The target was an AIG2 family protein from Desulfovibrio.

Target sequence: MSSPFRLFVYGTLKQGGEYHDRFCSDAVAVIPCLVQGRIFERPEGYPTLFVPPGIILAHGTADREADAARCNDPVPPHLSPQSYLEACPPWGHVFGQLMLFRKALPHMERLDALEDFFPGKPSMYERVLVPVWSQGQLLASWTYVSPHSHRFESDCRT

Starting minibinder sequence: MSEEERRRVEELARNLKLIMRTADGNQNLEDAVALLESQGATDEMLAVIRRENPEEFAELERRRR

Co-folded model of the target and the binder:
């Protein structure tokens, strides 16, 4: 039995987006939400999400079933819903949709392929687990980000 | 509106202002309303929030739809 999982989407996978029906039609819920981060457009016109390295809760692996179960991990207690709304420059907040899937497989495999995420190998995007602010709460959710987020440092001394 | 609803309106408006100060350009009026509605904002609450925060809503209206 495949585990359920959560996915944060911010581009073509959003409801109404170009790829939503092909990859996300089995979502049992789609909820407006946000994450800390920045979006920069690639030269090809595709948006790419960058997130503060300090909010990354886990990095995606080849064991997608184990990865899906990580959505049940508690968000660290030093991250509160209110403090999450106070991003340190250069970071801001990115609006998107939180999608709930009843089964991780085969959806995570198809999504990893779409995003060119190759666990343990150089990849165009990396799948990471991050806190997502939804309905006044923080939930752990997978998302696809640039593997180069470490190039942006927070200006805050916290 | 009730005192409970008034407190919720104030919390929602505070959160909107914080998000807008640090927001990337992918947040427009539609996104902001959907987020407020997902947190339980009613049409009456939205009308109050818009009336009391005109600069924020004017900025959201200027952003790409």
């Amino acid at each position: 039995m495949s585990s359920p999982f959560r996915l944060f989407v911010y581009g073509t996978l959003k409801q109404g987006g170009e790829y939503h029906d092909r990859f996300c039609s089995d979502a049992v819920a789609v909820i407006p939400c946000l994450v800390q981060g920045r979006i920069f457009e690639r030269p090809e016109g595709y948006p790419t999400l960058f997130v503060p390295p300090g909010i990354i809760l886990a990095h995606g692996t080849a064991d997608r079933e184990a990865d899906a179960a990580r959505c049940n991990d508690p968000v660290p207690p030093h991250l509160s819903p209110q403090s999450y709304l106070e991003a340190c420059p250069p970071w801001g907040h990115v609006f998107g949709q939180l999608m709930l899937f009843r089964k991780a497989l085969p959806h995570m495999e198809r999504l990893d392929a779409l995003e060119d995420f190759f666990p343990g190998k150089p990849s165009m995007y990396e799948r990471v687990l991050v806190p997502v602010w939804s309905q006044g709460q923080l939930l752990a959710s997978w998302t696809y980000v640039s593997p180069h987020s470490h190039r942006f440092e927070s200006d805050c001394r916290t | 509106m009730s005192e409970e609803e008034r407190r919720r309106v104030e919390e929602l408006a505070r959160n909107l202002k914080l998000i807008m100060r640090t927001a990337d350009g992918n947040q427009n009026l539609e996104d902001a309303v959907a987020l407020l509605e997902s947190q339980g904002a009613t049409d009456e609450m939205l009308a109050v929030i818009r009336r009391e925060n005109p600069e924020e809503f004017a900025e959201l209206e200027r952003r790409r739809r």

All structures were computed, and every gain, loss or tie in binding was a prediction rather than a measurement.

The first variant carried N15H, L18H and L35Q. In helix 1 of the binder, N15 had rested on target L85, and L18 on L85 and E86. In helix 2, L35 had sat against target P32, C33, F95 and W133. Predicted binding deteriorated relative to the starting design, which remained the parent. No reliable pose emerged. Making two leucines polar probably weakened the cover over hydrophobic target surface, though the three effects could not be separated.

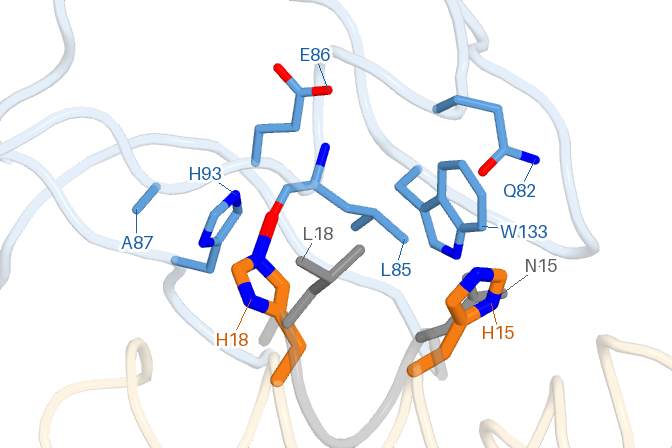
L18H and N15H near target L85, E86 and H93, with old side chains in gray, new ones in orange and target residues in blue. These views use one predicted model apiece and draw its polar contacts as dashes; the discussion ignores those that don't recur across predictions.

Next came Q27E and S38L. Q27, in the binder loop between helices 1 and 2, had hydrogen-bonded to the backbone of target H93 and touched F95, while S38 in helix 2 had touched target P32. Predicted binding went sharply downward, and the parent was kept. The variant could not be placed with confidence. A charge beside the F95 ring may have been costly, or leucine may have crowded P32.

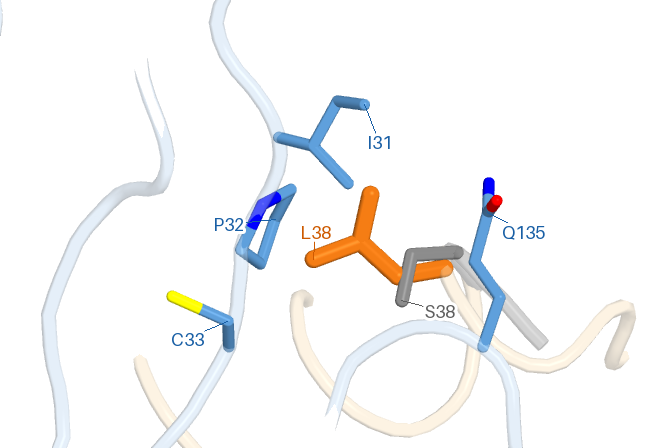
S38L laid onto the parent's pose, near target I31, P32, C33 and Q135.

D24T and Q27M both altered the binder loop. D24 had formed a salt bridge with target R38, and Q27 had contacted target H93 and F95. In the predictions, this looked like a large improvement, and it became the parent. T24 gave up the salt bridge, lay against target G92 and hydrogen-bonded to the H93 backbone. M27 kept only the F95 contact. Threonine may have taken over the backbone bond while methionine gave the aromatic ring a nonpolar neighbor, but neither was tested alone.

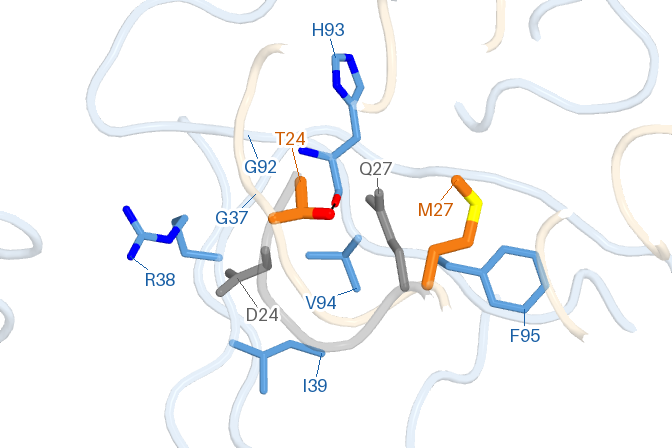
D24T and Q27M beside target R38, G92, H93 and F95.

N26F and L35F were made on this new parent. Loop residue N26 had touched target V94 and F95 and hydrogen-bonded to the F95 backbone. Binder L35 had nestled among target P32, L34, F95 and W133. The pair left the predicted hold on the target much looser and was dropped. There was no dependable pose. Phenylalanine lacks asparagine's hydrogen-bonding amide, and a rigid ring may also have fitted poorly in the leucine's place.

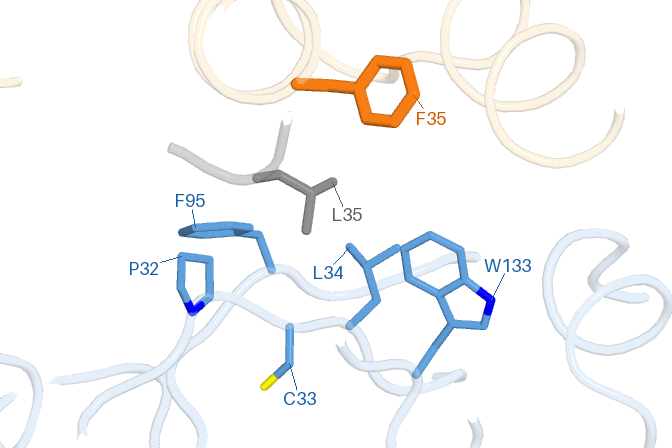
L35F laid onto the parent's pose, among target P32, L34, F95 and W133.

Another variant combined A13S, I19V and G25D. In helix 1, I19 had leaned on target L34 and L85, whereas A13 and loop residue G25 had made no lasting contact. These substitutions left predicted binding essentially unchanged, so the parent stayed. V19 reached the same two leucines, S13 and D25 did not engage, and binder T22 picked up target A87 and H93. The smaller β-branched side chain apparently sufficed at position 19.

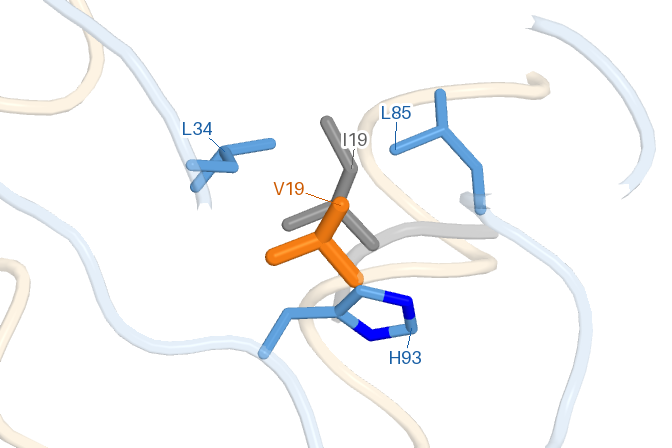
I19V next to target L34, L85 and H93.

I19L was paired with N26Q. Binder I19 had contacted target L34 and L85, and N26 had contacted target V94 and F95, including the F95 backbone. Computed binding deteriorated greatly against the parent, which was retained. No trustworthy pose was found. Both substitutions preserve chemistry, so shape was the likely problem: leucine branches farther from the backbone, and glutamine holds its amide one carbon farther out.

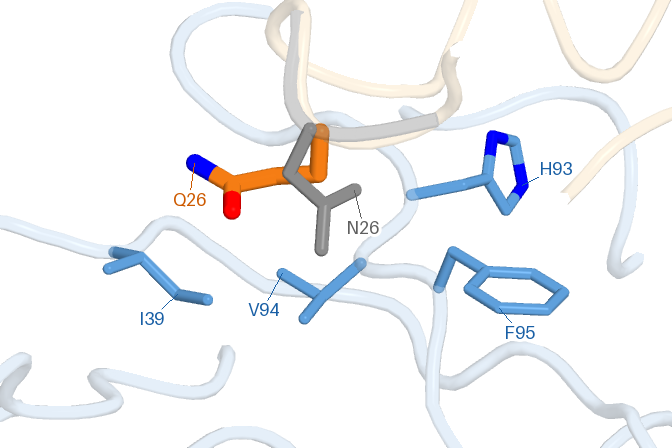
N26Q laid onto the parent's pose, near target I39, H93, V94 and F95.

L18T and I19L changed adjacent residues of helix 1. Both had touched target L85, and I19 had also touched L34. The predicted direction was steeply downward, and neither was kept. The binding mode was uncertain. Threonine is shorter, more polar and less suited to a helix than leucine, so it may have covered L85 poorly. I19L could equally have been responsible.

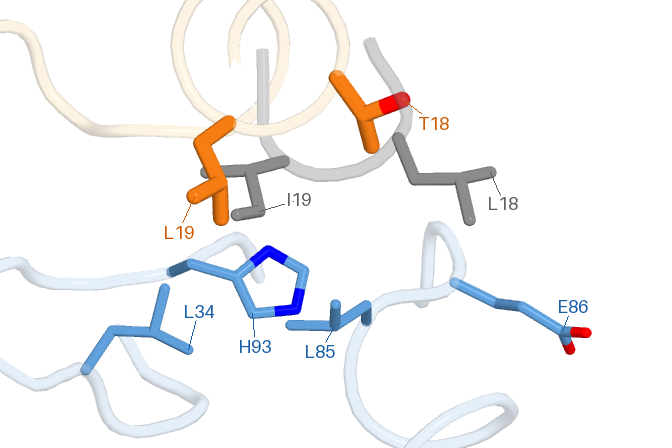
I19L and L18T beside target L34, L85, E86 and H93.

N15S and M27A shortened two binder side chains. N15 had lain against target L85, and M27 against target F95. The modelled result looked like a long step backward, and the parent stood. S15 only grazed target W133, A27 still met F95, and binder I19 lost L85. Helix 1 seemed to have slipped from that leucine, and alanine presumably covered less of the F95 ring than methionine had.

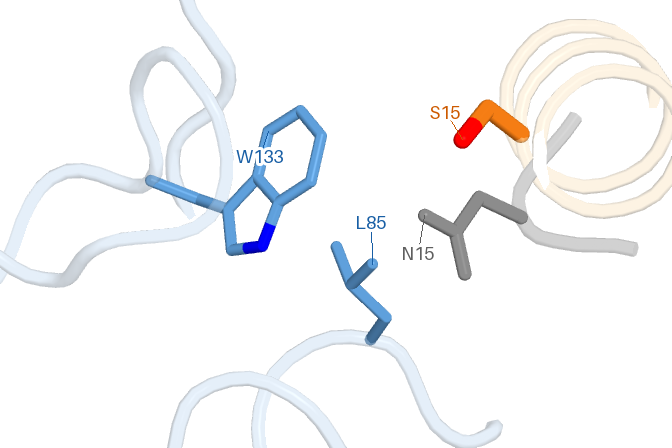
N15S with target L85 and W133.

L35A and Q39R both fell in helix 2. L35 had contacted target P32, L34, F95 and W133, and binder Q39 had rested on target W133 and Q135. They left the expected grip far looser than the parent's and were discarded. No convincing pose resulted. Alanine probably left a gap in the hydrophobic patch, although the long, charged arginine may have contributed.

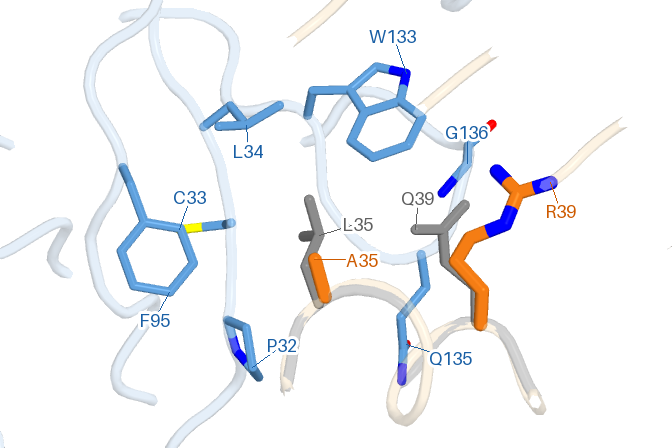
Q39R and L35A laid onto the parent's pose, near target P32, F95, W133 and Q135.

I19P came with S38W. I19 had sat on target L34 and L85. Binder S38 had touched target P32 and made a backbone hydrogen bond to Q135. The substitutions greatly weakened predicted binding, so the parent was unchanged. The model did not settle on a pose. Proline lacks the backbone NH needed within a helix and may have distorted helix 1, while tryptophan added considerable bulk where a serine had fitted.

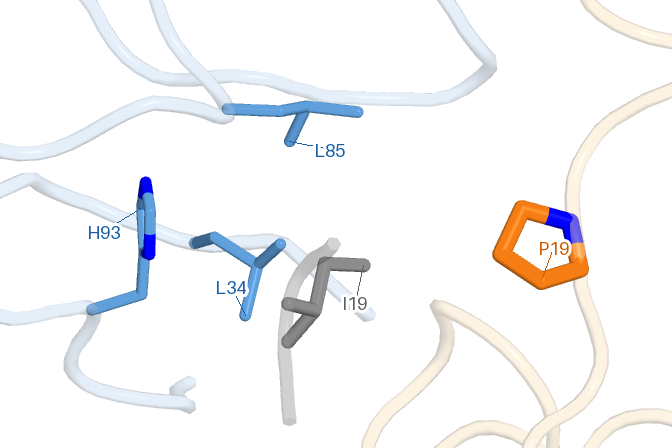
I19P laid onto the parent's pose, beside target L34, L85 and H93.

T24W and S38Y introduced aromatic rings. Loop residue T24 had touched target G92 and bonded to the H93 backbone, and binder S38 had contacted target P32 and Q135. Predicted binding fell far below that of the parent, which stayed in place. W24 instead lay on target R38 and bonded to the P90 backbone. Y38 touched target I31, P32 and Q135, but binder L35 lost F95. The rings found partners, apparently at the cost of more useful contacts.

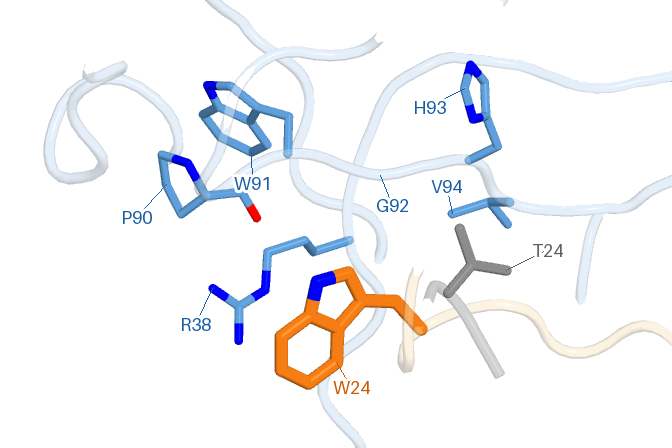
T24W near target R38, P90, G92 and H93.

L18M and I19L kept both helix 1 positions hydrophobic. L18 had contacted target L85, and I19 both L34 and L85. Computed binding headed sharply downward, and the variant was set aside. Its placement was unreliable. Every variant containing I19L had fared badly, suggesting a preference for β-branching at position 19, though each also carried another substitution.

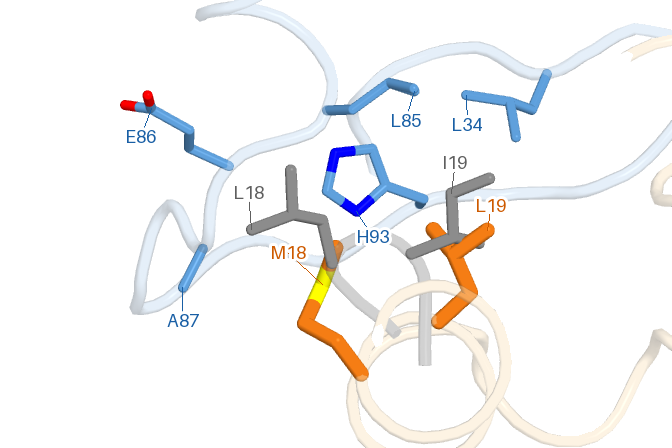
I19L and L18M near target L34, L85 and E86.

I19V and G25D were tried again, now with V48A. I19 had touched target L34 and L85, while G25 in the loop and V48 in helix 3 had no persistent contacts. This looked like an improvement in predicted binding and became the parent. V19 met target L85 and H93, and A48 remained off the interface. D25 lay against target R38 and I39, formed a salt bridge with R38 and hydrogen-bonded to the I39 backbone. Its own backbone paired with those of target H93 and F95. Binder A23 also gained target R38, and L35 gained C33.

The reseated loop plausibly explained the gain. However, I19V and G25D had given no benefit alongside A13S, and the contacts did not show why D25 engaged this time.

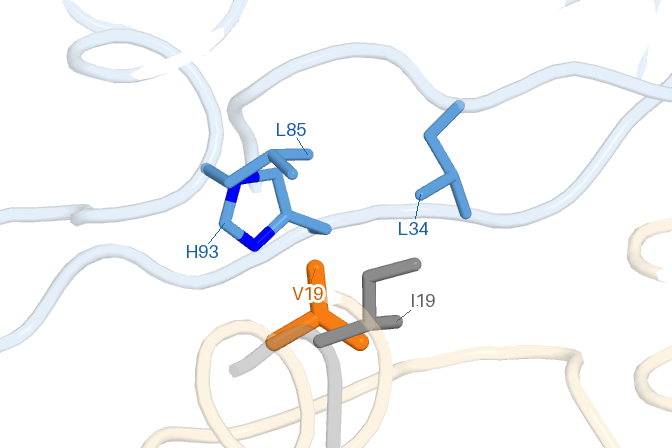
I19V with target L34, L85 and H93.

A13S in helix 1 and E30D in helix 2 were then made on that parent. Neither original residue had touched the target consistently. The pair left the predicted hold tighter, and both were carried forward. S13 and D30 made no steady contact either, though binder T22 gained target A87. An indirect effect on the binder's shape was possible, but the contacts offered little explanation.

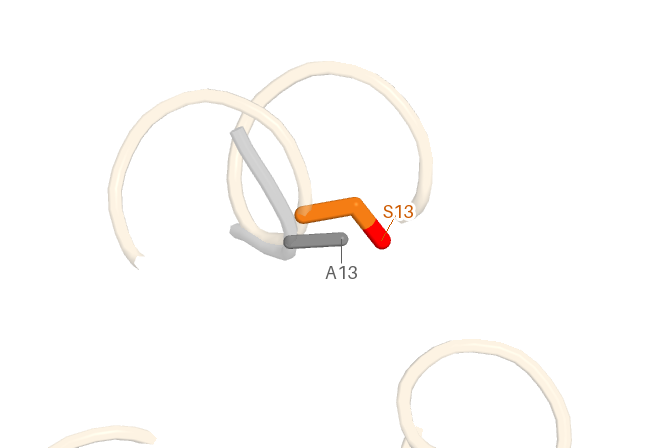
A13S, with no target residue close enough to be drawn.

D25G was combined with D31S. Binder D25 had contacted target R38 and I39 and paired its backbone with H93 and F95, and D31 in helix 2 had touched target F95. The substitutions strongly weakened predicted binding and were not kept. G25 merely brushed target H93, whereas S31 still met F95. Binder N26 gained packing on F95, but T22 lost target P89, and A23 lost R38 and its backbone bond with H93. Flexible glycine probably let the loop come loose.

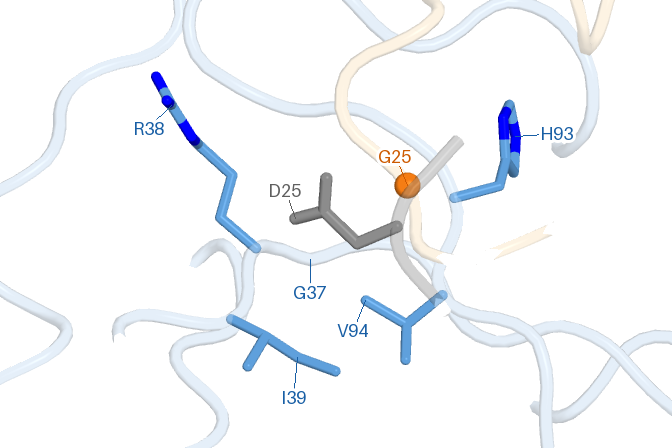
D25G near target R38, I39 and H93.

D25Q, M27L and D31E followed. Binder D25 had linked the loop to target R38, I39, H93 and F95, and both M27 and D31 had rested on F95. Modelled binding deteriorated markedly, and the parent was retained. Q25 still hydrogen-bonded to target R38 and the I39 backbone, but lacked the salt bridge and backbone pairing. L27 and E31 stayed on F95, and E31 added a salt bridge to target K14. Binder T22 and T24 made new contacts with H93 and N26 with F95, yet T22 lost P89 and A23 lost R38 and its H93 backbone bond. The additions apparently could not offset the displaced loop.

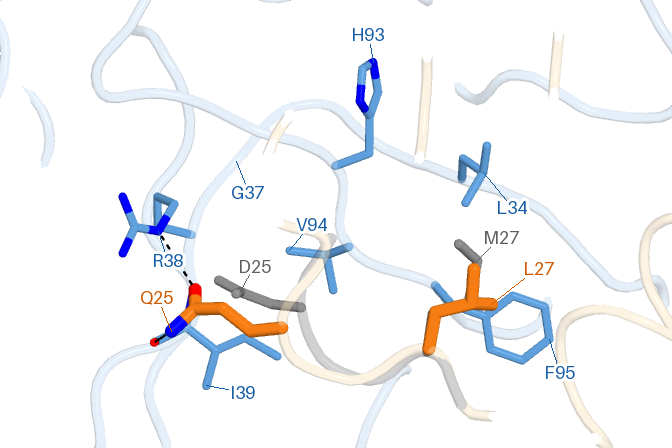
D25Q and M27L beside target R38, I39, H93 and F95.

D25N and N26Q changed neighboring loop residues. D25 had held target R38 and I39 and the H93 and F95 backbones. N26 had touched target I39 and bonded to the Y10 and F95 backbones. The predicted trend was strongly downward, leaving the parent in place. N25 moved to target V94 and F95, bonding to the F95 backbone, and Q26 had no stable partner. Binder T22 gained bonds to H93 and T24 met R38, while L18 lost E86, T22 lost P89 and A23 lost R38. The loop seemed to have shifted by about one residue, with N25 taking a role like that once held by N26.

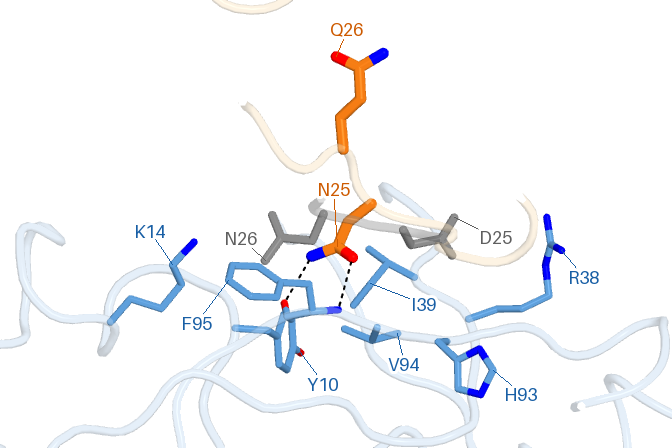
D25N and N26Q near target Y10, R38, I39, V94 and F95.

D25F was made together with A34S. D25 had supplied the salt bridge to target R38, contact with I39 and backbone pairing with H93 and F95. Binder A34 in helix 2 had only skimmed target P32. By prediction this looked like a wash, and the parent stayed. F25 lay across target R38, I39 and V94 and preserved the backbone pairing. S34 lightly touched target P32 and F95, and binder A23 lost R38. The salt bridge thus appeared replaceable, provided the side chain packed well and the backbone stayed paired.

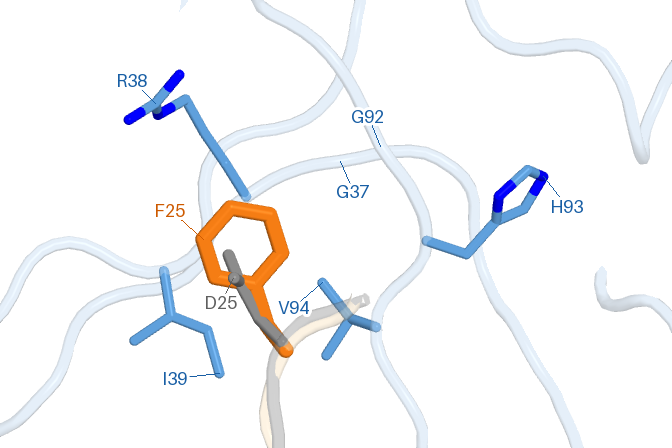
D25F against target R38, I39, H93 and V94.

The best design carried A13S, I19V, D24T, G25D, Q27M, E30D and V48A. It was predicted to bind far better than the starting design, with a confidently modelled interface.

Final sequence: MSEEERRRVEELSRNLKLVMRTATDNMNLDDAVALLESQGATDEMLAAIRRENPEEFAELERRRR

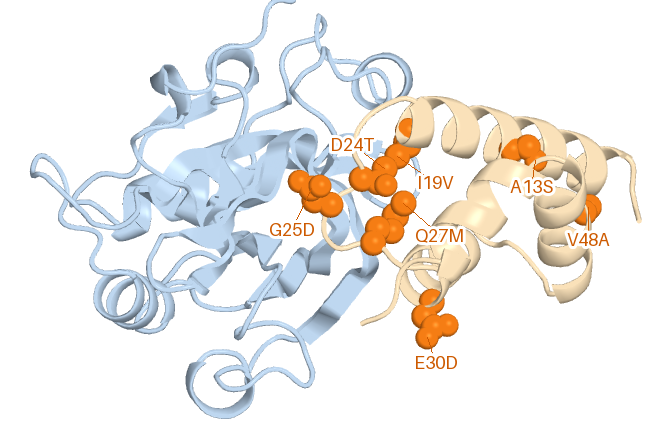
The whole final complex, with the target in pale blue, the binder in pale orange and side chains that differ from the start as orange spheres.

The predictions favored a binder that covered two hydrophobic patches and paired its loop with the target backbone. Because substitutions always came in groups, preferences at single positions remained inferences. Around target L34 and L85, the favored residues were N15, L18 and a β-branched valine or isoleucine at 19. On the patch formed by target P32, F95 and W133, they were L35 and M27, flanked by D31, a small S38 and Q39.

In the loop, the predictions favored backbone hydrogen bonds from positions 23 and 25 to target H93, and from 25 to F95. Aspartate and phenylalanine at 25 both supported this while lying against target R38 and I39. A compact threonine was favored at 24, as was asparagine at 26 to reach the target's Y10 and F95 backbones.

The predictions disfavored variants with polar residues at 18 or 35, a smaller or aromatic residue at 35, leucine or proline at 19, or bulk at 24 or 38. The same held for glycine, asparagine or glutamine in place of D25, and for replacements of N26. New salt bridges or aromatic contacts did not compensate when the loop pairing or hydrophobic packing was disturbed.